# Reading the interface between a minibinder and CzrA

A phenylalanine lies exposed on a strand of our target, the HTH-type transcriptional repressor CzrA from Bacillota, with arginines for neighbors. What should a 68-residue minibinder offer such a surface?

The target sequence: MEKTKDKEVCIGHFAKKDLLNDISESLKSENGLDLLSKIFKAMGDGSRLKIIYILSKSPLCVCDIAQLLNMDQSLVSHHLRTLRNLNLVKFKRHGKQIVYSLDDKHVLDLLVEGLEHTAHL

The starting binder: PEFSDEELDLLWLYYYEIQLVEQAEARIRQGGAPPSPEYLAALEEMREELEEWRRTPRFREFLAEINQ

Predicted starting complex, target first:
């Protein structure tokens, strides 16, 4: 039997056609991937990821975050606005003070799973 | 004028953010070491985003109230 030289990369499908069609329909119906991509891009910034990390330990104001990260408060506020617009952090007002926290448990779970993955590398 | 808790949350947040941007821009105008291009871009982006909010009638009412 003669081997096909130009088919080294792909010699046929691994998956059956019905499965590929099901996957294609699932992809077409998934509306969350664009937003998830934006979330990963926002979390991929080193400063923003550090902000998410310290907020996973305690709610903090801009002054607290700026001190912990040795960053200018206006830059911290800029990052927090980016994160808030993507629902990765939230704020609560205490009188005139603004205190930030992670938006929900899903954000914490993303951070924790990512760190667990890096610990196995 | 009376402000709801939800309104006060956003009004105080934007007020604080505006103050931080203005203070940073003032420090830059006073001189010293020039800030990085990345820092300047972040300030400009933030100022542009806040400018629409700064001009809303409700935020202007808030400013008048707290400055009295």
């Amino acid at each position: 039997m003669e081997k096909t030289k130009d088919k080294e990369v792909c010699i046929g499908h691994f998956a059956k056609k019905d499965l590929l069609n099901d996957i294609s329909e699932s992809l077409k119906s998934e509306n969350g991937l664009d937003l998830l991509s934006k979330i990963f891009k926002a979390m991929g910034d080193g400063s923003r990821l550090k902000i998410i990390y310290i907020l996973s330990k305690s709610p903090l104001c801009v002054c607290d975050i700026a001190q912990l990260l040795n960053m200018d408060q206006s830059l911290v506020s800029h990052h927090l606005r980016t994160l808030r617009n993507l629902n990765l952090v939230k704020f609560k007002r205490h009188g005139k003070q603004i205190v930030y926290s992670l938006d929900d448990k899903h954000v914490l779970d993303l951070l924790v799973e990512g760190l667990e993955h890096t610990a196995h590398l | 004028p009376e402000f709801s808790d939800e309104e006060l949350d956003l009004l105080w947040l934007y007020y604080y953010e505006i103050q931080l941007v203005e203070q940073a821009e003032a420090r830059i105008r006073q001189g010293g070491a020039p800030p990085s291009p990345e820092y300047l871009a972040a300030l400009e982006e933030m100022r542009e985003e806040l400018e629409e909010w700064r001009r809303t009638p409700r935020f202007r009412e808030f400013l008048a109230e707290i400055n009295q």

All structures and binding changes here are computational predictions, not experimental observations.

The binder's first helix runs from the target's Phe91 and Arg93 past Arg81 to Asp72, while its second helix covers the target's Leu75 and His78. We compare each variant with the reference, the best design so far, beginning with the starting binder.

## Variant 1

Problem: Do L8Q, L20A and L50M make binding tighter or looser?

Solution: Looser, by prediction. Binder Gln8 still rests against target Arg93, and Ala20 against target Gln73 and Ser74, while Met50 loses a marginal contact. Target Arg81 switches its salt bridge from binder Glu17 to Glu45. That switch, or alanine's smaller surface, may be the cost.

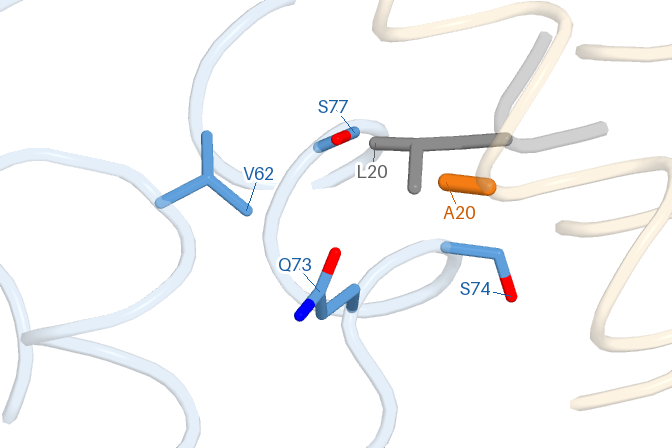
L20A is shown with the old side chain gray, the new one orange, and target Val62, Gln73, Ser74 and Ser77 blue. Only one of the repeated predictions is pictured each time, with dashes for its possible hydrogen bonds; the discussion ignores those that don't recur across predictions.

## Variant 2

Problem: Is the L10Y, Y39L, E44A variant worth synthesizing for tighter binding?

Solution: Likely yes: predicted binding improves, and it becomes the reference. Binder Tyr10 keeps leucine's contact with target Phe91, perhaps benefiting from an aromatic partner. Binder Leu39 lies against target Asp72 without tyrosine's hydrogen bonds, and binder Glu38 takes over the contact with target Leu75. Position 44 stays outside the interface. No edit can be credited alone.

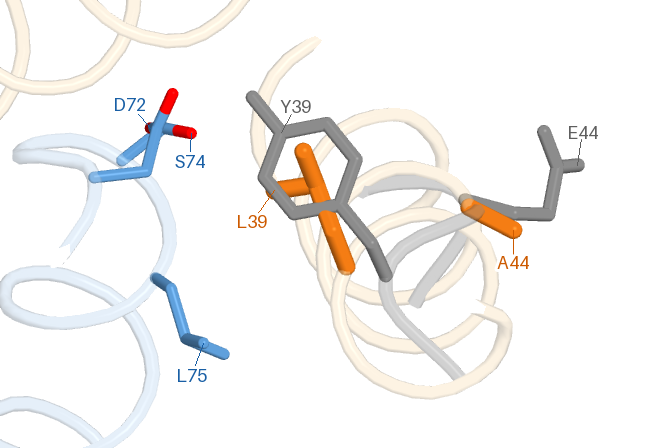
Y39L and E44A are shown with target Asp72, Ser74 and Leu75.

## Variant 3

Problem: Do A24H, L39Y and A42H undermine what the reference does well?

Solution: Yes, predicted binding falls sharply. Binder Tyr39 regains its hydrogen bond to target Asp72, His42 bonds to target His78 and the Ser74 backbone, and His24 remains peripheral. These contacts do not explain the loss, though polar groups must give up water to bond with each other.

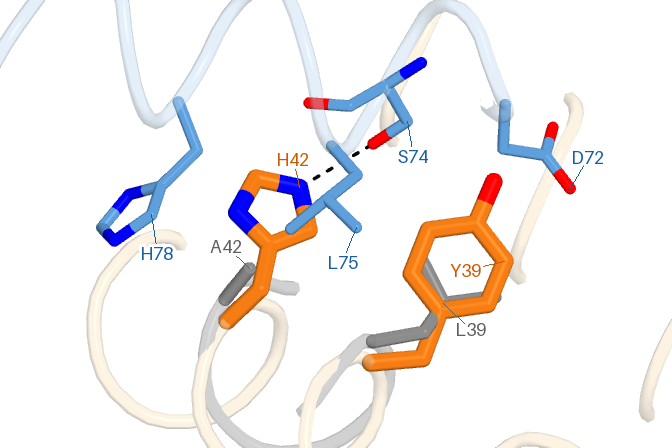
L39Y and A42H appear with target Asp72, Ser74, Leu75 and His78.

## Variant 4

Problem: What is your verdict on Y14W, A24L and E38D: tighter, looser or the same?

Solution: Looser, in the model. Binder Glu38 lies against target Leu75 and hydrogen-bonds to target His79; the shorter Asp38 only grazes that leucine. Lost reach may matter, since binder positions 14 and 24 offer little contact before or after, but neighboring contacts shift too.

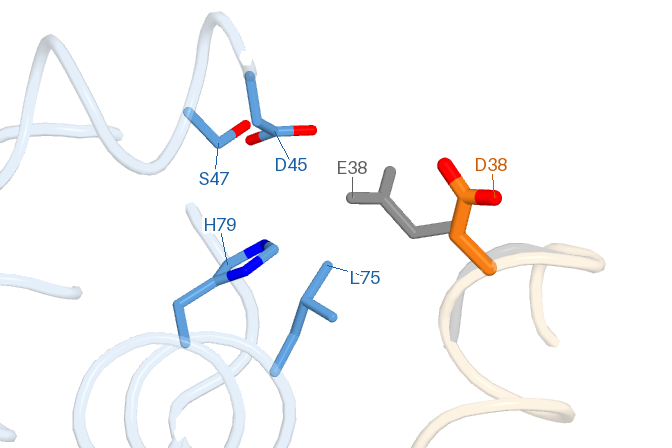
E38D appears with target Asp45, Leu75 and His79.

## Variant 5

Problem: Do D9K, L13W and L20M reduce binding?

Solution: Yes, they are predicted to. Binder Trp13 adds a hydrogen bond to target Tyr100, and Met20 extends to target Val62 and Ser77. But binder Lys9 replaces a salt bridge to target Arg93 with a like charge, which plausibly outweighs those additions.

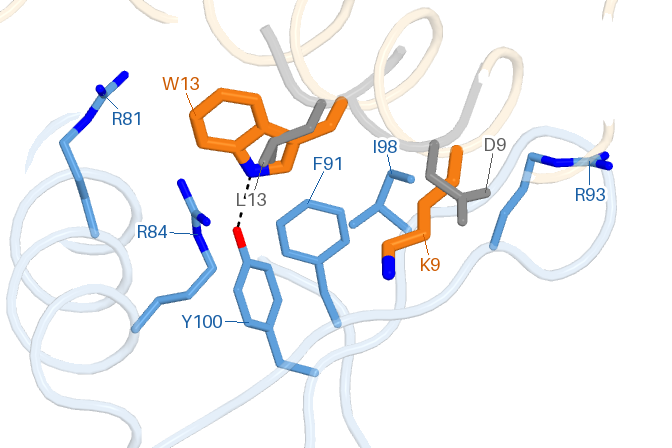
L13W and D9K are shown with target Phe91, Arg93, Ile98 and Tyr100.

## Variant 6

Problem: With Y10R, W12D and L39D, does the binder hold more tightly or more loosely?

Solution: Far more loosely, the model predicts, and it cannot place the binder reliably. The old side chains cover target Phe91, Arg93, Lys96 and Asp72. Replacing them with charges probably spoils that packing, and binder Asp39 could repel target Asp72.

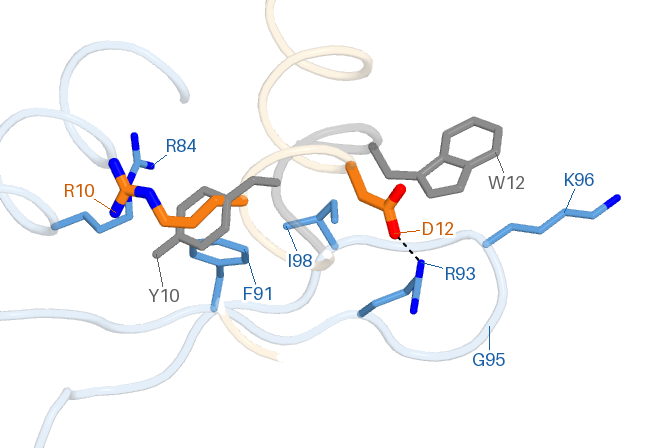
W12D and Y10R are shown with target Phe91, Arg93 and Lys96.

## Variant 7

Problem: Would you synthesize the D9W, W12Q, E38T variant to gain affinity?

Solution: No, it is expected to bind much worse. Its position on the target is uncertain, so we can only discuss what is removed: the acid paired with target Arg93, the ring against target Arg93 and Lys96, and the glutamate reaching target His79.

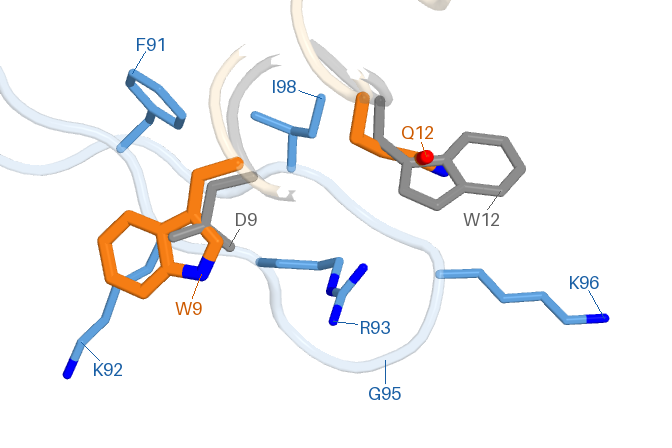
D9W and W12Q appear with target Phe91, Arg93 and Lys96.

## Variant 8

Problem: Do W12E and L13W undercut the reference?

Solution: Yes, computed binding is far weaker. Binder Trp13 again reaches target Tyr100, but Glu12 keeps only target Arg93, losing Lys96, and binder Asp9 leaves target Phe91. Although an acid looks attractive near these basic residues, their long carbon stems may prefer tryptophan's broad face. Bulk at position 13 could also contribute.

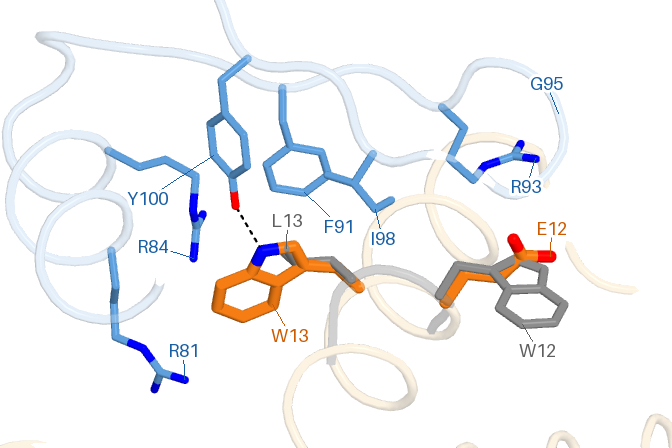
L13W and W12E appear with target Arg81, Phe91, Arg93 and Tyr100.

## Variant 9

Problem: Tighter, looser or the same for Y10M, E49F and L50R?

Solution: About the same by prediction, so the reference stays. Binder Met10 keeps the contact with target Phe91, Phe49 trades a salt bridge for packing against target Arg81, and Arg50 finds no lasting partner. Binder Asp5 also loses its bridge to target Arg93. Neither bridge, nor a ring at position 10, appears essential.

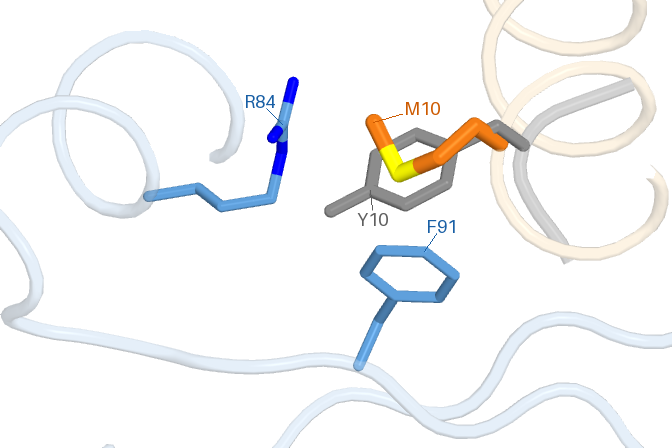
Y10M is shown with target Arg84 and Phe91.

## Variant 10

Problem: Do L13Q, Y14F and L20Y weaken binding?

Solution: Yes, modelled binding weakens. Binder Tyr20 spreads onto target Val62 and Ser77, while Phe14 loses a faint contact. Binder Gln13 hydrogen-bonds to target Tyr100 but puts a polar amide against target Phe91 and Ile98, where leucine probably fits better.

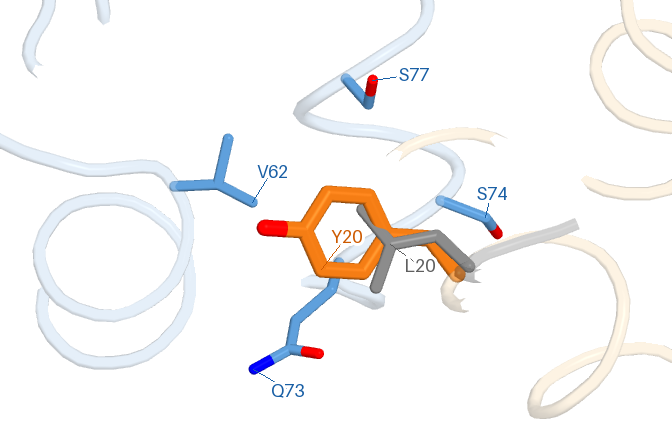
L20Y is shown with target Val62, Gln73, Ser74 and Ser77.

## Variant 11

Problem: Can you tell me whether E38K, A42R and L50Y tighten or loosen binding?

Solution: They loosen it greatly, in the prediction. Binder Lys38 gains a salt bridge to target Asp45 but abandons target Leu75 and His79. Binder Arg42 meets target His78, where small alanine may be easier to accommodate, and Tyr50 stays marginal. A new charge pair guarantees nothing.

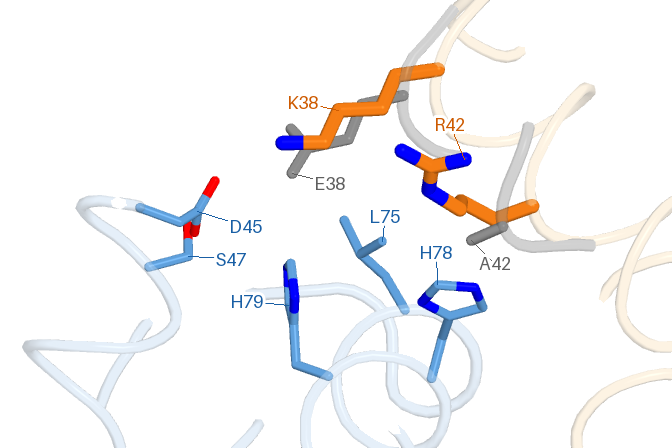
E38K and A42R appear with target Asp45, Leu75, His78 and His79.

## Variant 12

Problem: Is the L13V, A24S, R27A variant worth making for a tighter hold?

Solution: No, it is predicted to bind worse. Binder Val13 still meets target Phe91 and Ile98, and Ser24 gains a hydrogen bond to target Ser74. However, binder Ala27 gives up arginine's salt bridge to target Asp72. That loss or valine's smaller size could be responsible.

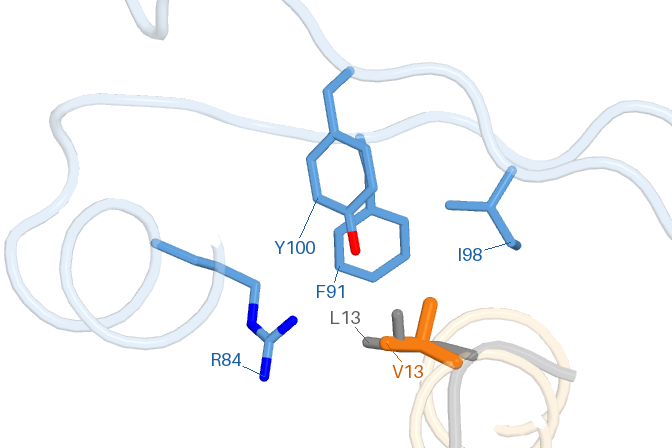
L13V appears with target Phe91, Ile98 and Tyr100.

## Variant 13

Problem: Do E17Y and E38M undermine the reference's hold?

Solution: Yes, severely, according to the model. Binder Tyr17 leans on target Ser77 in place of glutamate's salt bridge to target Arg81. Binder Met38 keeps target Leu75 but loses the hydrogen bond to His79. Packing seems a poor substitute for one or both of these acids.

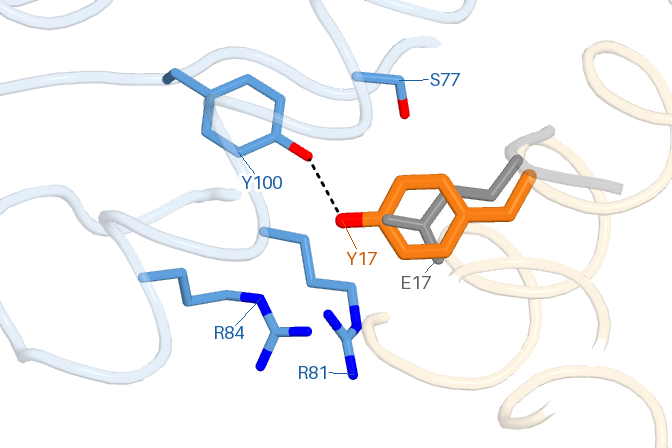
E17Y is shown with target Ser77, Arg81 and Arg84.

## Variant 14

Problem: Your verdict on D9F, L13K and L20F: tighter, looser or the same?

Solution: Much looser by prediction, with no dependable bound arrangement. Binder Phe9 cannot replace aspartate's salt bridge to target Arg93, and Lys13 would bring charge to target Phe91 and Ile98. Both are plausible liabilities; the part played by binder Phe20 is unknown.

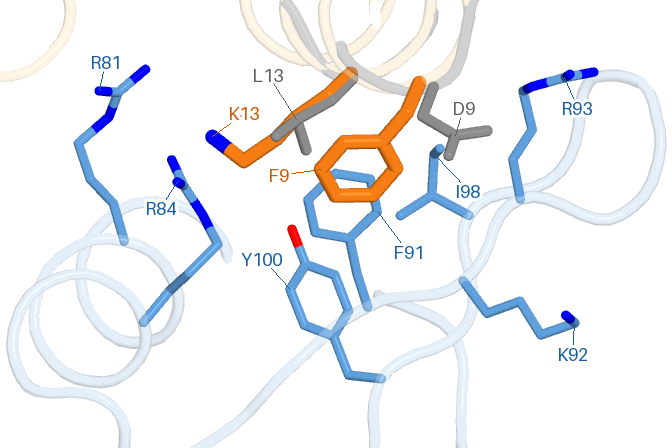
D9F and L13K, laid onto the earlier design's pose, appear with target Phe91, Arg93 and Ile98.

## Variant 15

Problem: Do D9F, L13A and L20I reduce binding?

Solution: Yes, predicted binding drops steeply, and the new contacts again cannot be trusted. The acid facing target Arg93 is gone, alanine offers target Phe91 and Ile98 little surface, and isoleucine changes the shape presented to target Gln73 and Ser74. Any of these might contribute.

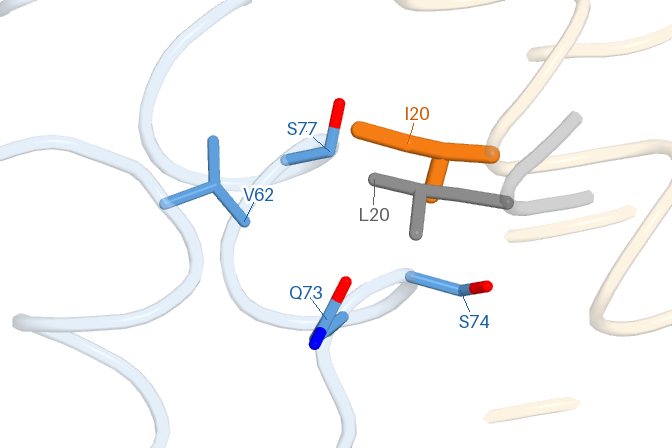
L20I is shown with target Val62, Gln73, Ser74 and Ser77.

## Variant 16

Problem: Does the A24M, L50I variant bind more tightly or more loosely?

Solution: More loosely, as computed. Binder Met24 now presses against target Asp72, while binder Arg27 and Leu39 both lose that partner. Since position 50 gives up only a faint contact, methionine may be displacing more useful neighbors.

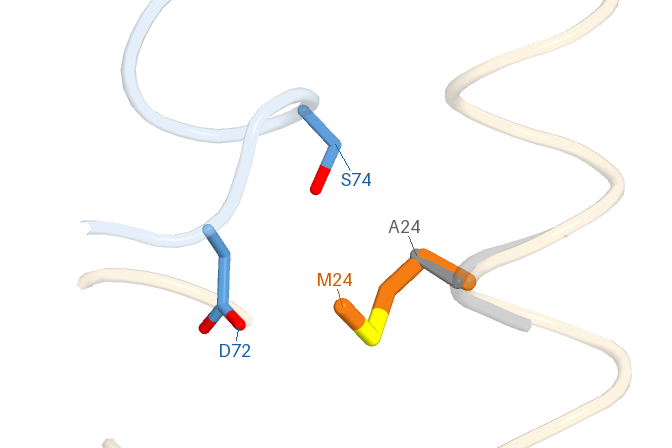
A24M appears with target Asp72 and Ser74.

## Variant 17

Problem: Does the Y16E, E45K variant merit synthesis for tighter binding?

Solution: Likely yes: it is predicted to bind better and becomes the reference. Binder Glu16 settles against target Ile98, where tyrosine has no lasting contact. Binder Lys45 stays against target His78 but loses glutamate's hydrogen bond. The added packing, or an acid near this basic surface, may help, but the edits are not tested separately.

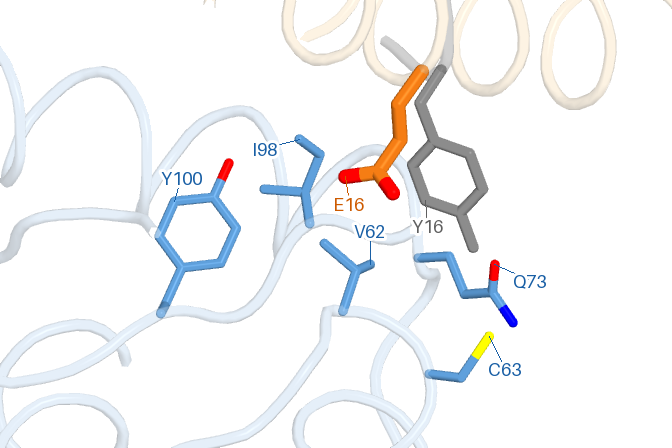
Y16E is shown with target Val62, Gln73, Ile98 and Tyr100.

## Variant 18

Problem: Do D5E, E49A and W53V undermine what the reference does well?

Solution: No, they build on it, with tighter predicted binding, and are kept. Binder Asp5 only brushes target Arg93 in the reference, whereas the longer Glu5 forms a salt bridge. Binder Ala49 surrenders its bridge to target Arg81, and position 53 stays off the interface. Better reach may help, though the gain belongs to the edits together.

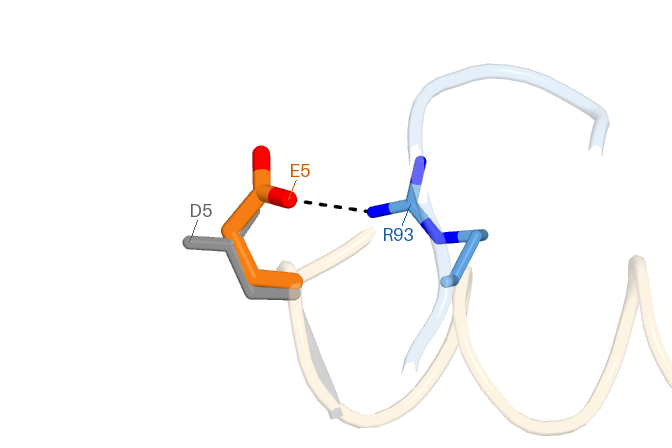
D5E is shown with target Arg93.

## What CzrA wants from a binder

Variant 18 is the best design, predicted to bind far better than the start. It carries D5E, L10Y, Y16E, Y39L, E44A, E45K, E49A and W53V.

Its sequence: PEFSEEELDYLWLYYEEIQLVEQAEARIRQGGAPPSPELLAALAKMREALEEVRRTPRFREFLAEINQ

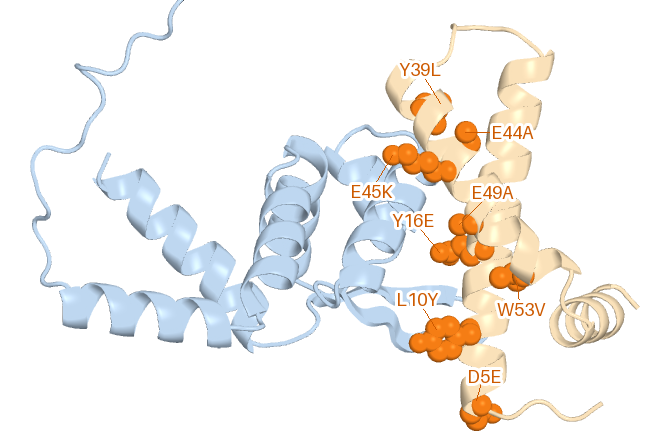
The final complex shows the target in pale blue, the binder in pale orange, and side chains changed from the start as orange spheres.

On the binder's first helix, the predictions favor hydrophobic packing flanked by complementary charges. Trp12 covers target Arg93 and Lys96, Leu13 fits target Phe91 and Ile98, and Leu20 meets target Gln73 and Ser74. Binder Tyr10 also lies on target Phe91, though methionine seems tolerated, and Glu16 adds contact with target Ile98. Binder Asp9 and Glu5 pair with target Arg93, Glu17 with target Arg81, and Arg27 with target Asp72.

On the second helix, they favor Glu38 reaching target Leu75, Leu39 beside target Asp72, and a small Ala42 with Lys45 and Met46 around target His78. The salt bridge from binder position 49 appears dispensable.

Because the edits come in groups, these preferences remain inferences. The predictions argue against removing the acids at binder positions 9, 17 and 38, making position 12 polar, replacing the leucines at 13 and 20, or crowding 24 and 42. They seldom favor a new contact bought by disturbing this core.